Antibody Fv substitutions against a Rhodospirillales anti-sigma factor antagonist

The target is the anti-sigma factor antagonist from a Rhodospirillales bacterium: MDLPSETTGDIVIISPAGRIDHNSAEVFTDAIVSHVDNCAESNQKAIIDMSGVTYMSSVGLRALMIAAKRSKELDVQIVVAGMQPEMKEIFEISRFHLIFDTYASVFDATTELSQ

The starting Fv, numbered sequentially along each chain, is: VH: QVQLVETGGGLVQPGGSLRLSCEASEITFGIYVMTWVRQAPGKGLEWVSLIFNIGWESLSDSLKGRFTVSRDNSKNTMNLEMNSLRAGDTAVYYCARYSDGPIHAMDVWGQGTTVTVSS VL: AIQLTQSPSSLSASVGDRVTITCQATHDVENYLNWYQQKPGKAPKLLIYDASKLHTGVPSRFSGSGFGTTFTFTISSLQPEDIATYFCHQDKSSRMIFGPGTKVEIK

Here is the predicted structure of the unmutated complex.
Amino acid sequence: MDLPSETTGDIVIISPAGRIDHNSAEVFTDAIVSHVDNCAESNQKAIIDMSGVTYMSSVGLRALMIAAKRSKELDVQIVVAGMQPEMKEIFEISRFHLIFDTYASVFDATTELSQ
Amino acid sequence: QVQLVETGGGLVQPGGSLRLSCEASEITFGIYVMTWVRQAPGKGLEWVSLIFNIGWESLSDSLKGRFTVSRDNSKNTMNLEMNSLRAGDTAVYYCARYSDGPIHAMDVWGQGTTVTVSS
Amino acid sequence: AIQLTQSPSSLSASVGDRVTITCQATHDVENYLNWYQQKPGKAPKLLIYDASKLHTGVPSRFSGSGFGTTFTFTISSLQPEDIATYFCHQDKSSRMIFGPGTKVEIK
């Protein structure tokens, strides 16, 4: 099961949605890691568009940590954009802003990564 | 009261290695993100590395391949292994605790340990 | 990558003076900007977090303000024990970046 994605230039925008909990976290992990691998092969950068994500459990946060490890191994730049206020708070409490650069919108993230 | 104590600094020749250790006095060490920050003589603060309680780590780009950060939560320690040392690595090395909760800053710092790279 | 500058690089002021230090970021850091004090020979100490919030135990003569790219740190009435170097630190980026520091001395 793949996450919806779009490509603009050398940037891939990955758009998960809904709840990422115990039941969906493994599928989410596999899909995100697959996108990171593809970005490495194609010399692309990735934006995770979180605007459609309403909830992420601790297992879902661990999935993002796995993706961060993979992206570091492959030297793939991956950033997060469009978090809803509740999700932004979860990121900050979990210190994930130290792992992923975050942006208010996909447009802001795309602008930064296009430099 | 939380205290952080760095050890392992000293004089080393260029190309040499050192292992720095940071020991925390608090049993809850294992819930914190921990950091290394260095300060060359007369200069400002430079971030070296961080490491999450679960082991995910990041290093400054210029230090990758030469430095490695690790932690042992059962011993309340964080370590910095420094290899291929250069004169530019001469600094006081601080360990610091990244705060838990609403504060997004390093709220506890050790006294530092001095590394001098000189022939 | 986000870079920080501070102005002035150093200053001298009299006891009781109002002291102001500016930190500039090259990119929007929202309110993720902290201030540390480092007295000579000592480790840094957190004073201000989230641009304007006083850390526990910090005297009320210290304050901070700003959002986005421009931030101000103020000592409302300089005291002899405030001789130190002051650093801003941004926490927006996954890279922890410090400003170059501002050295504060008494005339």
């Amino acid at each position: 099961m793949d996450l919806p994605s779009e490509t603009t230039g050398d940037i891939v925008i990955i758009s998960p949605a809904g709840r990422i909990d115990h039941n969906s976290a493994e599928v989410f992990t596999d899909a995100i890691v697959s996108h990171v691998d593809n970005c490495a092969e194609s010399n692309q950068k990735a934006i995770i568009d979180m605007s459609g994500v309403t909830y992420m459990s601790s297992v879902g946060l661990r999935a993002l940590m796995i993706a961060a490890k993979r992206s570091k191994e492959l030297d793939v730049q991956i950033v997060v954009a469009g978090m809803q206020p509740e999700m932004k708070e979860i990121f900050e409490i979990s210190r994930f802003h130290l792992i992923f650069d975050t942006y208010a919108s996909v447009f802001d993230a795309t602008t930064e990564l296009s430099q | 009261q939380v205290q952080l104590v760095e050890t392992g600094g000293g004089l080393v020749q260029p190309g040499g290695s050192l292992r720095l250790s940071c020991e925390a006095s608090e049993i809850t060490f294992g819930i914190y993100v921990m950091t290394w920050v260095r300060q060359a003589p007369g200069k400002g603060l430079e971030w070296v590395s961080l490491i999450f309680n679960i082991g995910w780590e990041s290093l400054s780009d210029s230090l990758k391949g030469r430095f490695t950060v690790s932690r042992d939560n059962s011993k309340n320690t964080m370590n910095l292994e420094m290899n291929s040392l250069r004169a530019g690595d001469t600094a006081v090395y601080y360990c610091a605790r990244y705060s838990d909760g609403p504060i997004h800053a390093m709220d506890v710092w050790g006294q530092g340990t001095t590394v001098t790279v000189s022939s | 990558a986000i870079q920080l500058t501070q102005s002035p690089s150093s200053l001298s002021a009299s006891v009781g003076d109002r002291v102001t230090i500016t930190c500039q970021a090259t990119h929007d850091v929202e309110n993720y900007l902290n201030w540390y004090q480092q007295k000579p020979g000592k480790a840094p100490k957190l004073l201000i977090y989230d641009a304007s919030k006083l850390h526990t135990g910090v005297p009320s003569r210290f304050s901070g303000s700003g959002f986005g790219t421009t931030f101000t740190f103020t000592i409302s009435s300089l005291q002899p024990e405030d001789i130190a170097t002051y650093f801003c630190h941004q926490d927006k980026s996954s890279r922890m970046i410090f400003g170059p520091g501002t050295k504060v001395e008494i005339k």

All structures and outcomes here are computed predictions that no experiment has verified.

Combining heavy-chain D100N with light-chain Y32F and K92R likely favors complex formation. Light-chain Arg92 hydrogen-bonds to the backbone and side chain of target Thr102, which the lysine only grazes. Light-chain Phe32 gives up the hydroxyl's bond to target Glu92 but rests against both Glu92 and His97. Heavy-chain position 100 stays peripheral. The three share the credit and carry forward as the current lead.

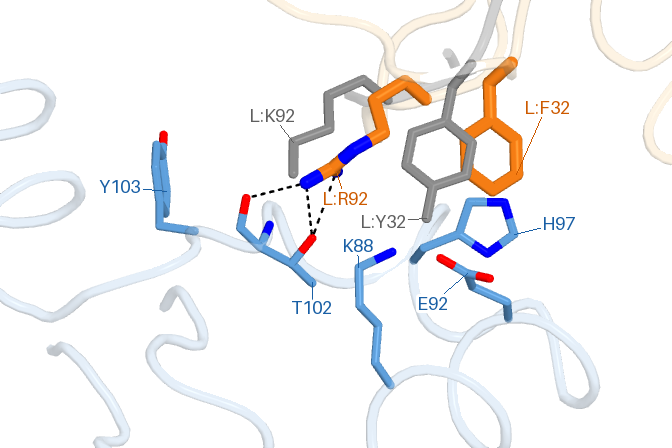
Light-chain K92R and Y32F near target Glu92, His97 and Thr102, with old side chains gray, new ones orange and target residues blue. Only one of the repeated predictions is pictured each time, with dashes for its possible hydrogen bonds; some don't hold up in repeat predictions, and the text doesn't count them.

Following heavy-chain N100D and light-chain R92K, predicted binding is reduced. The lysine keeps both bonds to target Thr102 here, and the aspartate stays peripheral, so local contacts don't explain the drop. Elsewhere, heavy-chain Ile54 loses its backbone bond to target Lys69.

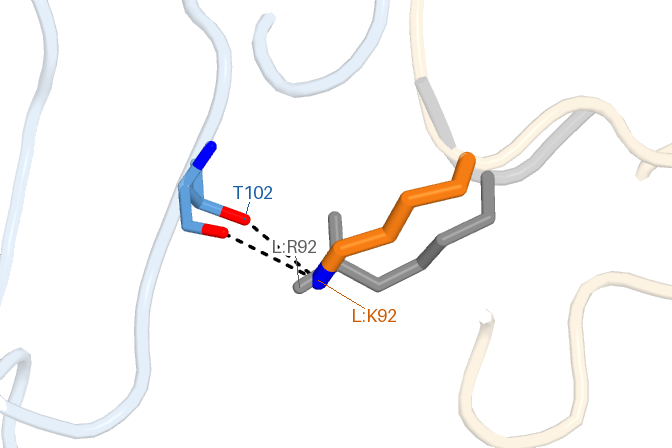
Light-chain R92K beside target Thr102.

With heavy-chain W56L and S99W, the design is predicted to underperform the current lead badly. Heavy-chain Trp56 normally covers target Met65, Ala68, Lys69, Lys72 and Ile99, while the backbone of heavy-chain Ser99 bonds to target Arg95. The model finds no reliable placement, so lost coverage and a crowded loop are only plausible explanations.

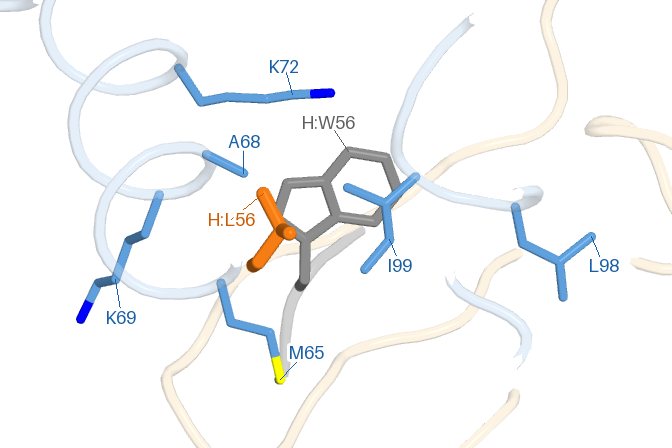
Heavy-chain W56L among target Met65, Ala68, Lys69, Lys72 and Ile99.

The way I see it, heavy-chain E57T with light-chain E30W is a large loss for predicted binding. The tryptophan trades a salt bridge to target Lys88 for simple packing, and the threonine keeps only a backbone bond to target Lys72. Removing acids beside two target lysines probably costs charge complementarity.

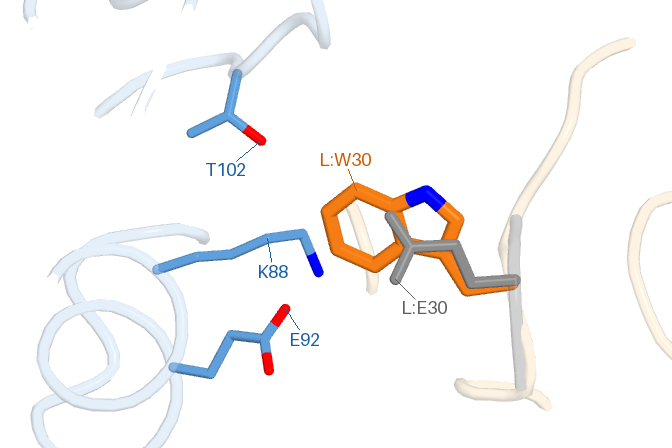
Light-chain E30W near target Lys88 and Glu92.

Against the target, the heavy-chain G101F and light-chain R92S design performs worse than the current lead in the model. The phenylalanine meets target Glu92 and Ile93 but loses the glycine's backbone bond to target Arg95. The serine, presumably too short, drops both bonds to target Thr102. The new packing apparently doesn't repay those losses.

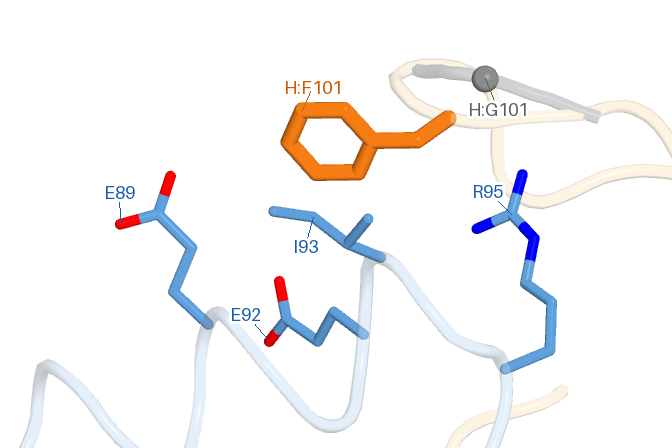
Heavy-chain G101F near target Glu92, Ile93 and Arg95.

From what the model says, heavy-chain I103D with H104R likely has no effect on binding. The arginine forms a salt bridge with target Glu92, but both positions lose their hydrogen bonds to target Arg95. These changes may cancel, and the current lead stays.

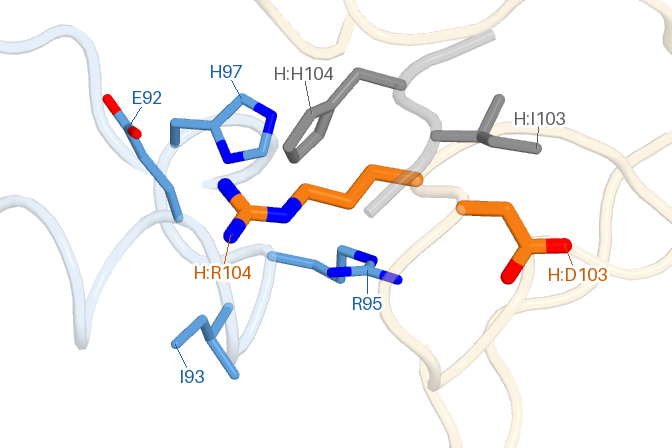
Heavy-chain H104R and I103D around target Glu92 and Arg95.

Pairing heavy-chain H104Y with light-chain F32S likely disfavors complex formation, and strongly. In the current lead both residues lie against target Glu92, with the histidine also engaging target Arg95 and the phenylalanine target His97. Enlarging one while shrinking the other may spoil that fit, though there is no trustworthy complex to inspect.

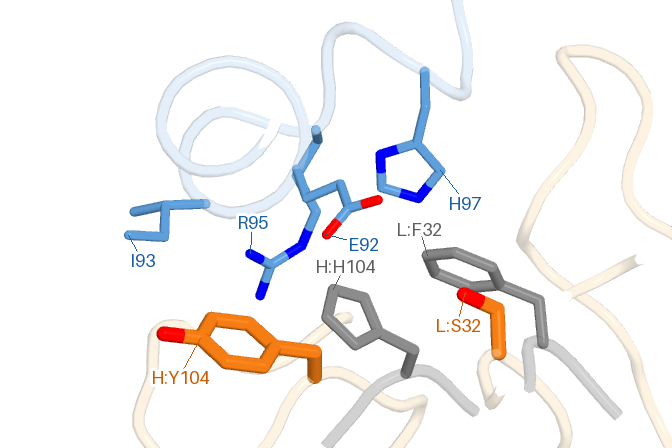
Heavy-chain H104Y and light-chain F32S with target Glu92, Arg95 and His97.

Following heavy-chain N100T and I103P, computed binding is reduced. The threonine gains packing against target Arg95, but heavy-chain positions 99, 101 and 103 all lose their backbone bonds to it. Proline restricts the backbone, so it may be reshaping this CDR-H3 cradle.

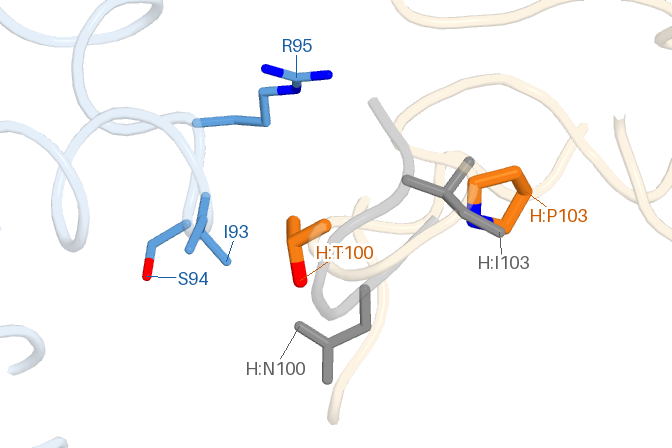
Heavy-chain N100T and I103P near target Arg95, with the old binder overlaid on the new pose.

With heavy-chain F52Y and I54E plus light-chain M96R, the design is expected to fall far short of the current lead. The tyrosine and arginine bond to the backbones of target Arg95 and Leu98, respectively. However, the glutamate hardly reaches target Met65 and Lys69, and heavy-chain Tyr98 and His104 lose contacts with target Arg95. Placing charges beside hydrophobic residues may outweigh the added bonds.

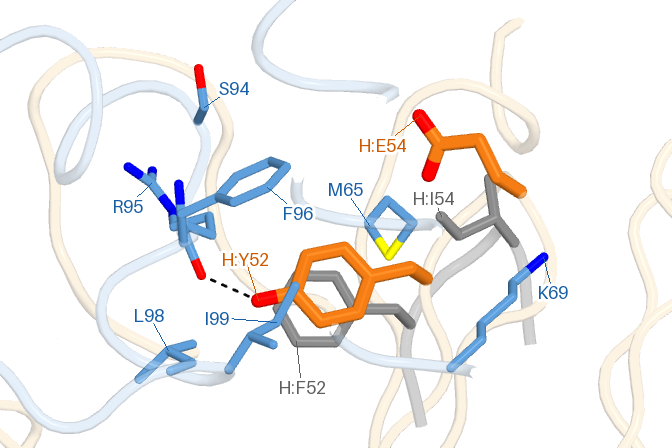
Heavy-chain F52Y and I54E near target Met65, Lys69, Arg95 and Ile99.

As I read it, heavy-chain I54T with H104Q is a gain for predicted binding. The threonine preserves the isoleucine's contact with target Met65 and backbone bond to target Lys69. The glutamine only skims target Glu92, Arg95 and His97, doing less than the histidine, so the contacts don't explain the gain. Both substitutions join the current lead.

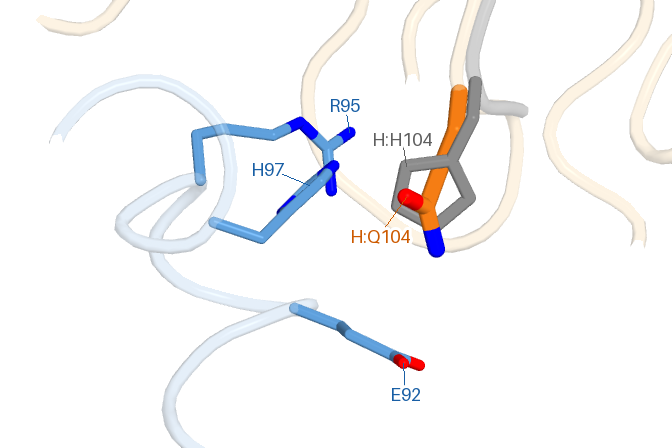
Heavy-chain H104Q near target Glu92, Arg95 and His97.

The design with heavy-chain F52R and W56V plus light-chain M96Y performs far worse than the current lead in the model. The original residues together cover target Met65, Leu98 and Ile99. No dependable pose emerges, but stripping two aromatic side chains from this hydrophobic patch is a likely cause.

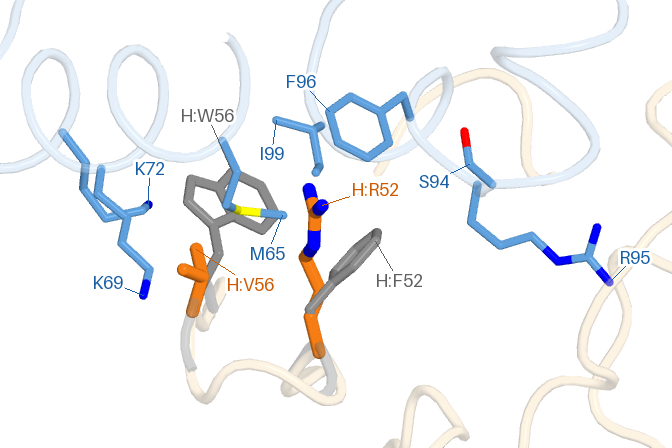
Heavy-chain F52R and W56V overlaid on the earlier pose, near target Met65, Arg95 and Ile99.

According to the model, light-chain D91V with S94T likely enhances binding. Where the serine makes a backbone bond to target Leu98, the threonine nestles against target Leu98, Ile99, Phe100 and Asp101, bonding to that aspartate through backbone and side chain. The valine, like its predecessor, makes little contact. Threonine's extra methyl may improve the fit, but neither substitution is tested alone. Both enter the current lead.

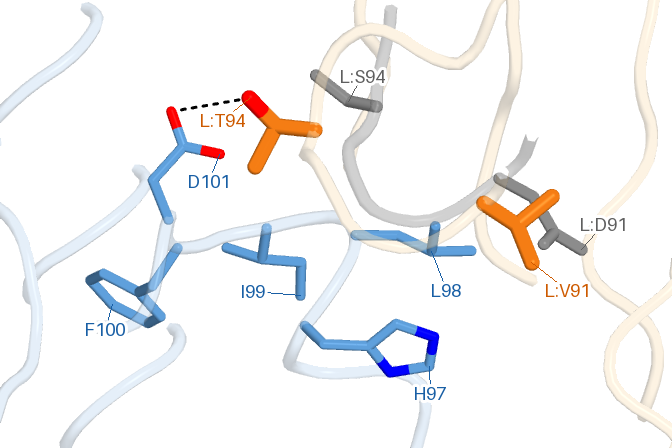
Light-chain S94T and D91V along target His97 through Asp101.

Heavy-chain W56L with light-chain M96K likely disfavors complex formation by a wide margin. The leucine retains much of the tryptophan's patch but misses target Lys72, and heavy-chain Glu57 loses its salt bridge and backbone bond there. Light-chain Lys96 adds a bond to the backbone of target Leu98, yet burying its charge may be costly.

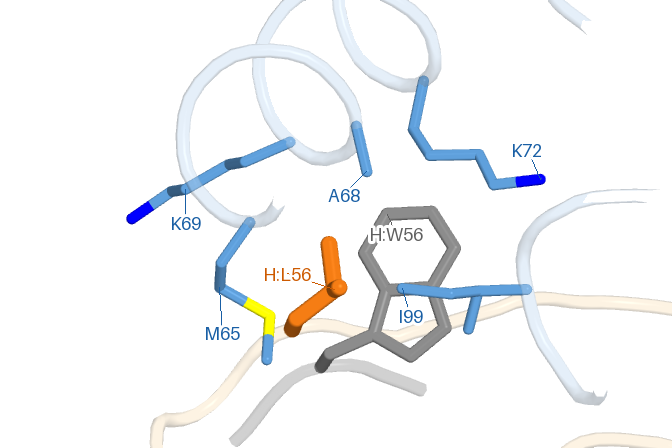
Heavy-chain W56L beside target Met65, Ala68, Lys69, Lys72 and Ile99.

Following heavy-chain W56E and Q104H plus light-chain R92S, predicted binding is sharply reduced. These replace the broad tryptophan surface, a glutamine now bonded to target Glu92 and His97, and the arginine holding target Thr102. The model cannot settle on a complex, and any of the three could contribute.

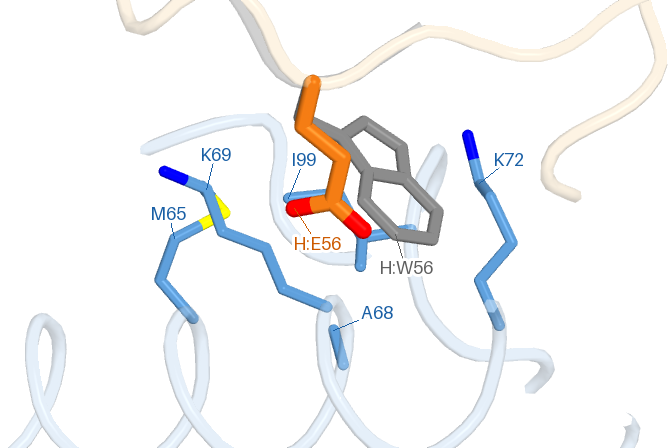
Heavy-chain W56E overlaid on the earlier pose, near target Met65, Lys69 and Lys72.

With heavy-chain N100Q and I103D plus light-chain V91Y, the design is predicted to underperform the current lead substantially. A backbone bond to target Arg95 moves from heavy-chain position 103 to 100, and the tyrosine takes over from light-chain Phe32 against target His97. These modest exchanges don't account for so large a drop.

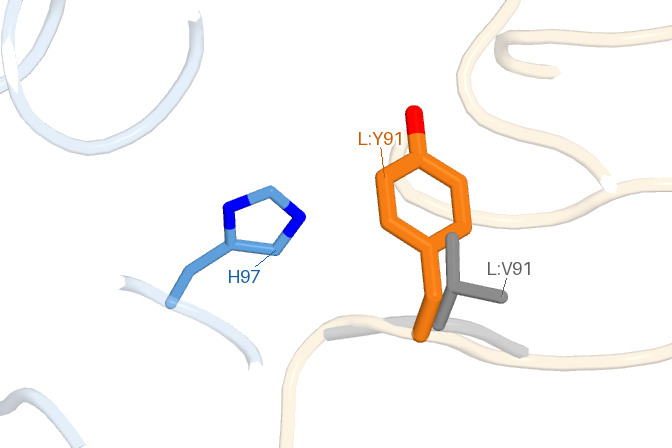
Light-chain V91Y beside target His97.

To my eye, heavy-chain S58E with light-chain F32Y and V91Y is a loss for modelled binding. Light-chain Tyr32 regains its bond to target Glu92 but leaves target His97, which light-chain Tyr91 only brushes. The glutamate forms no salt bridge with nearby target Lys72, so little seems to offset the lost packing.

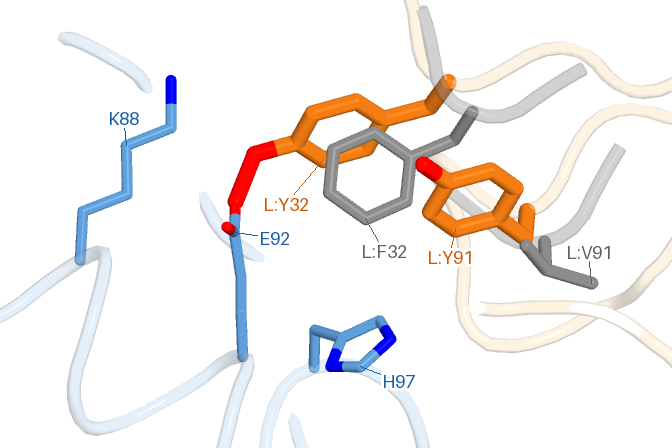
Light-chain F32Y and V91Y near target Lys88, Glu92 and His97.

Against the target, heavy-chain N100D with light-chain R92K, retried on this background, is predicted to perform on par with the current lead. The lysine keeps the side-chain bond to target Thr102, loses the backbone one and approaches the like-charged target Lys88, while the aspartate remains peripheral. The pair's earlier penalty apparently depends on context. Neither substitution is kept.

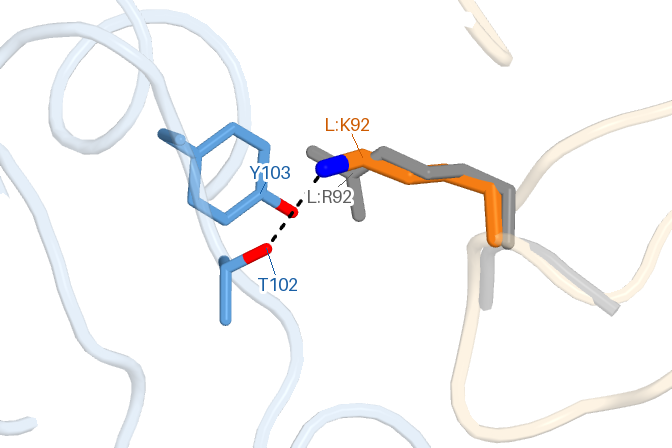
Light-chain R92K near target Thr102 and Tyr103.

The best design carries heavy-chain I54T, D100N and H104Q with light-chain Y32F, D91V, K92R and S94T. It is predicted to bind far better than the start, with a confidently modelled interface. Its sequence is: VH: QVQLVETGGGLVQPGGSLRLSCEASEITFGIYVMTWVRQAPGKGLEWVSLIFNTGWESLSDSLKGRFTVSRDNSKNTMNLEMNSLRAGDTAVYYCARYSNGPIQAMDVWGQGTTVTVSS VL: AIQLTQSPSSLSASVGDRVTITCQATHDVENFLNWYQQKPGKAPKLLIYDASKLHTGVPSRFSGSGFGTTFTFTISSLQPEDIATYFCHQVRSTRMIFGPGTKVEIK

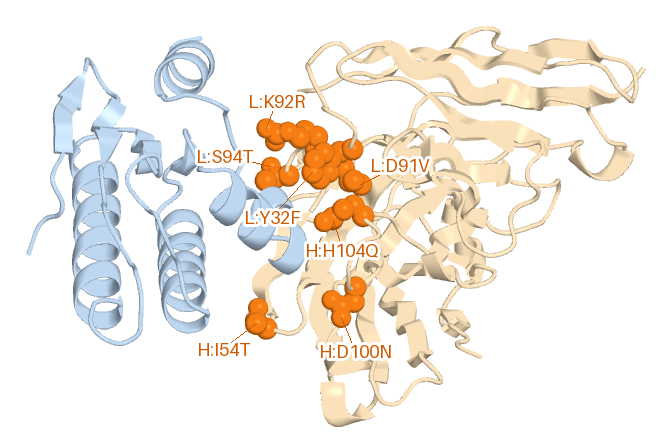
The final complex, with the target pale blue, the binder pale orange and side chains that differ from the start as orange spheres.

The predictions favor hydrophobic cover over target Met65, Leu98 and Ile99, supplied by heavy-chain Trp56, Phe52 and Leu50 and light-chain Met96. Target Arg95 wants a cradle, with backbone bonds from heavy-chain Ser99, Gly101 and Ile103 and packing from heavy-chain Val33, Phe52 and Tyr98.

Around that core, they favor acids at heavy-chain 57 and light-chain 30, facing target Lys72 and Lys88. Light-chain Phe32 and heavy-chain Gln104 suit target Glu92 and His97, light-chain Thr94 fits the target loop at Asp101, and a long hydrogen-bond donor at light-chain 92 reaches target Thr102.

They argue against replacing heavy-chain Trp56, putting a charge at light-chain 96 or tyrosine at light-chain 91, and introducing bulky rings or proline into the cradle. These warnings all come from combined substitutions, so individual blame is uncertain, but several designs suggest that an added hydrogen bond does not make up for disturbed packing.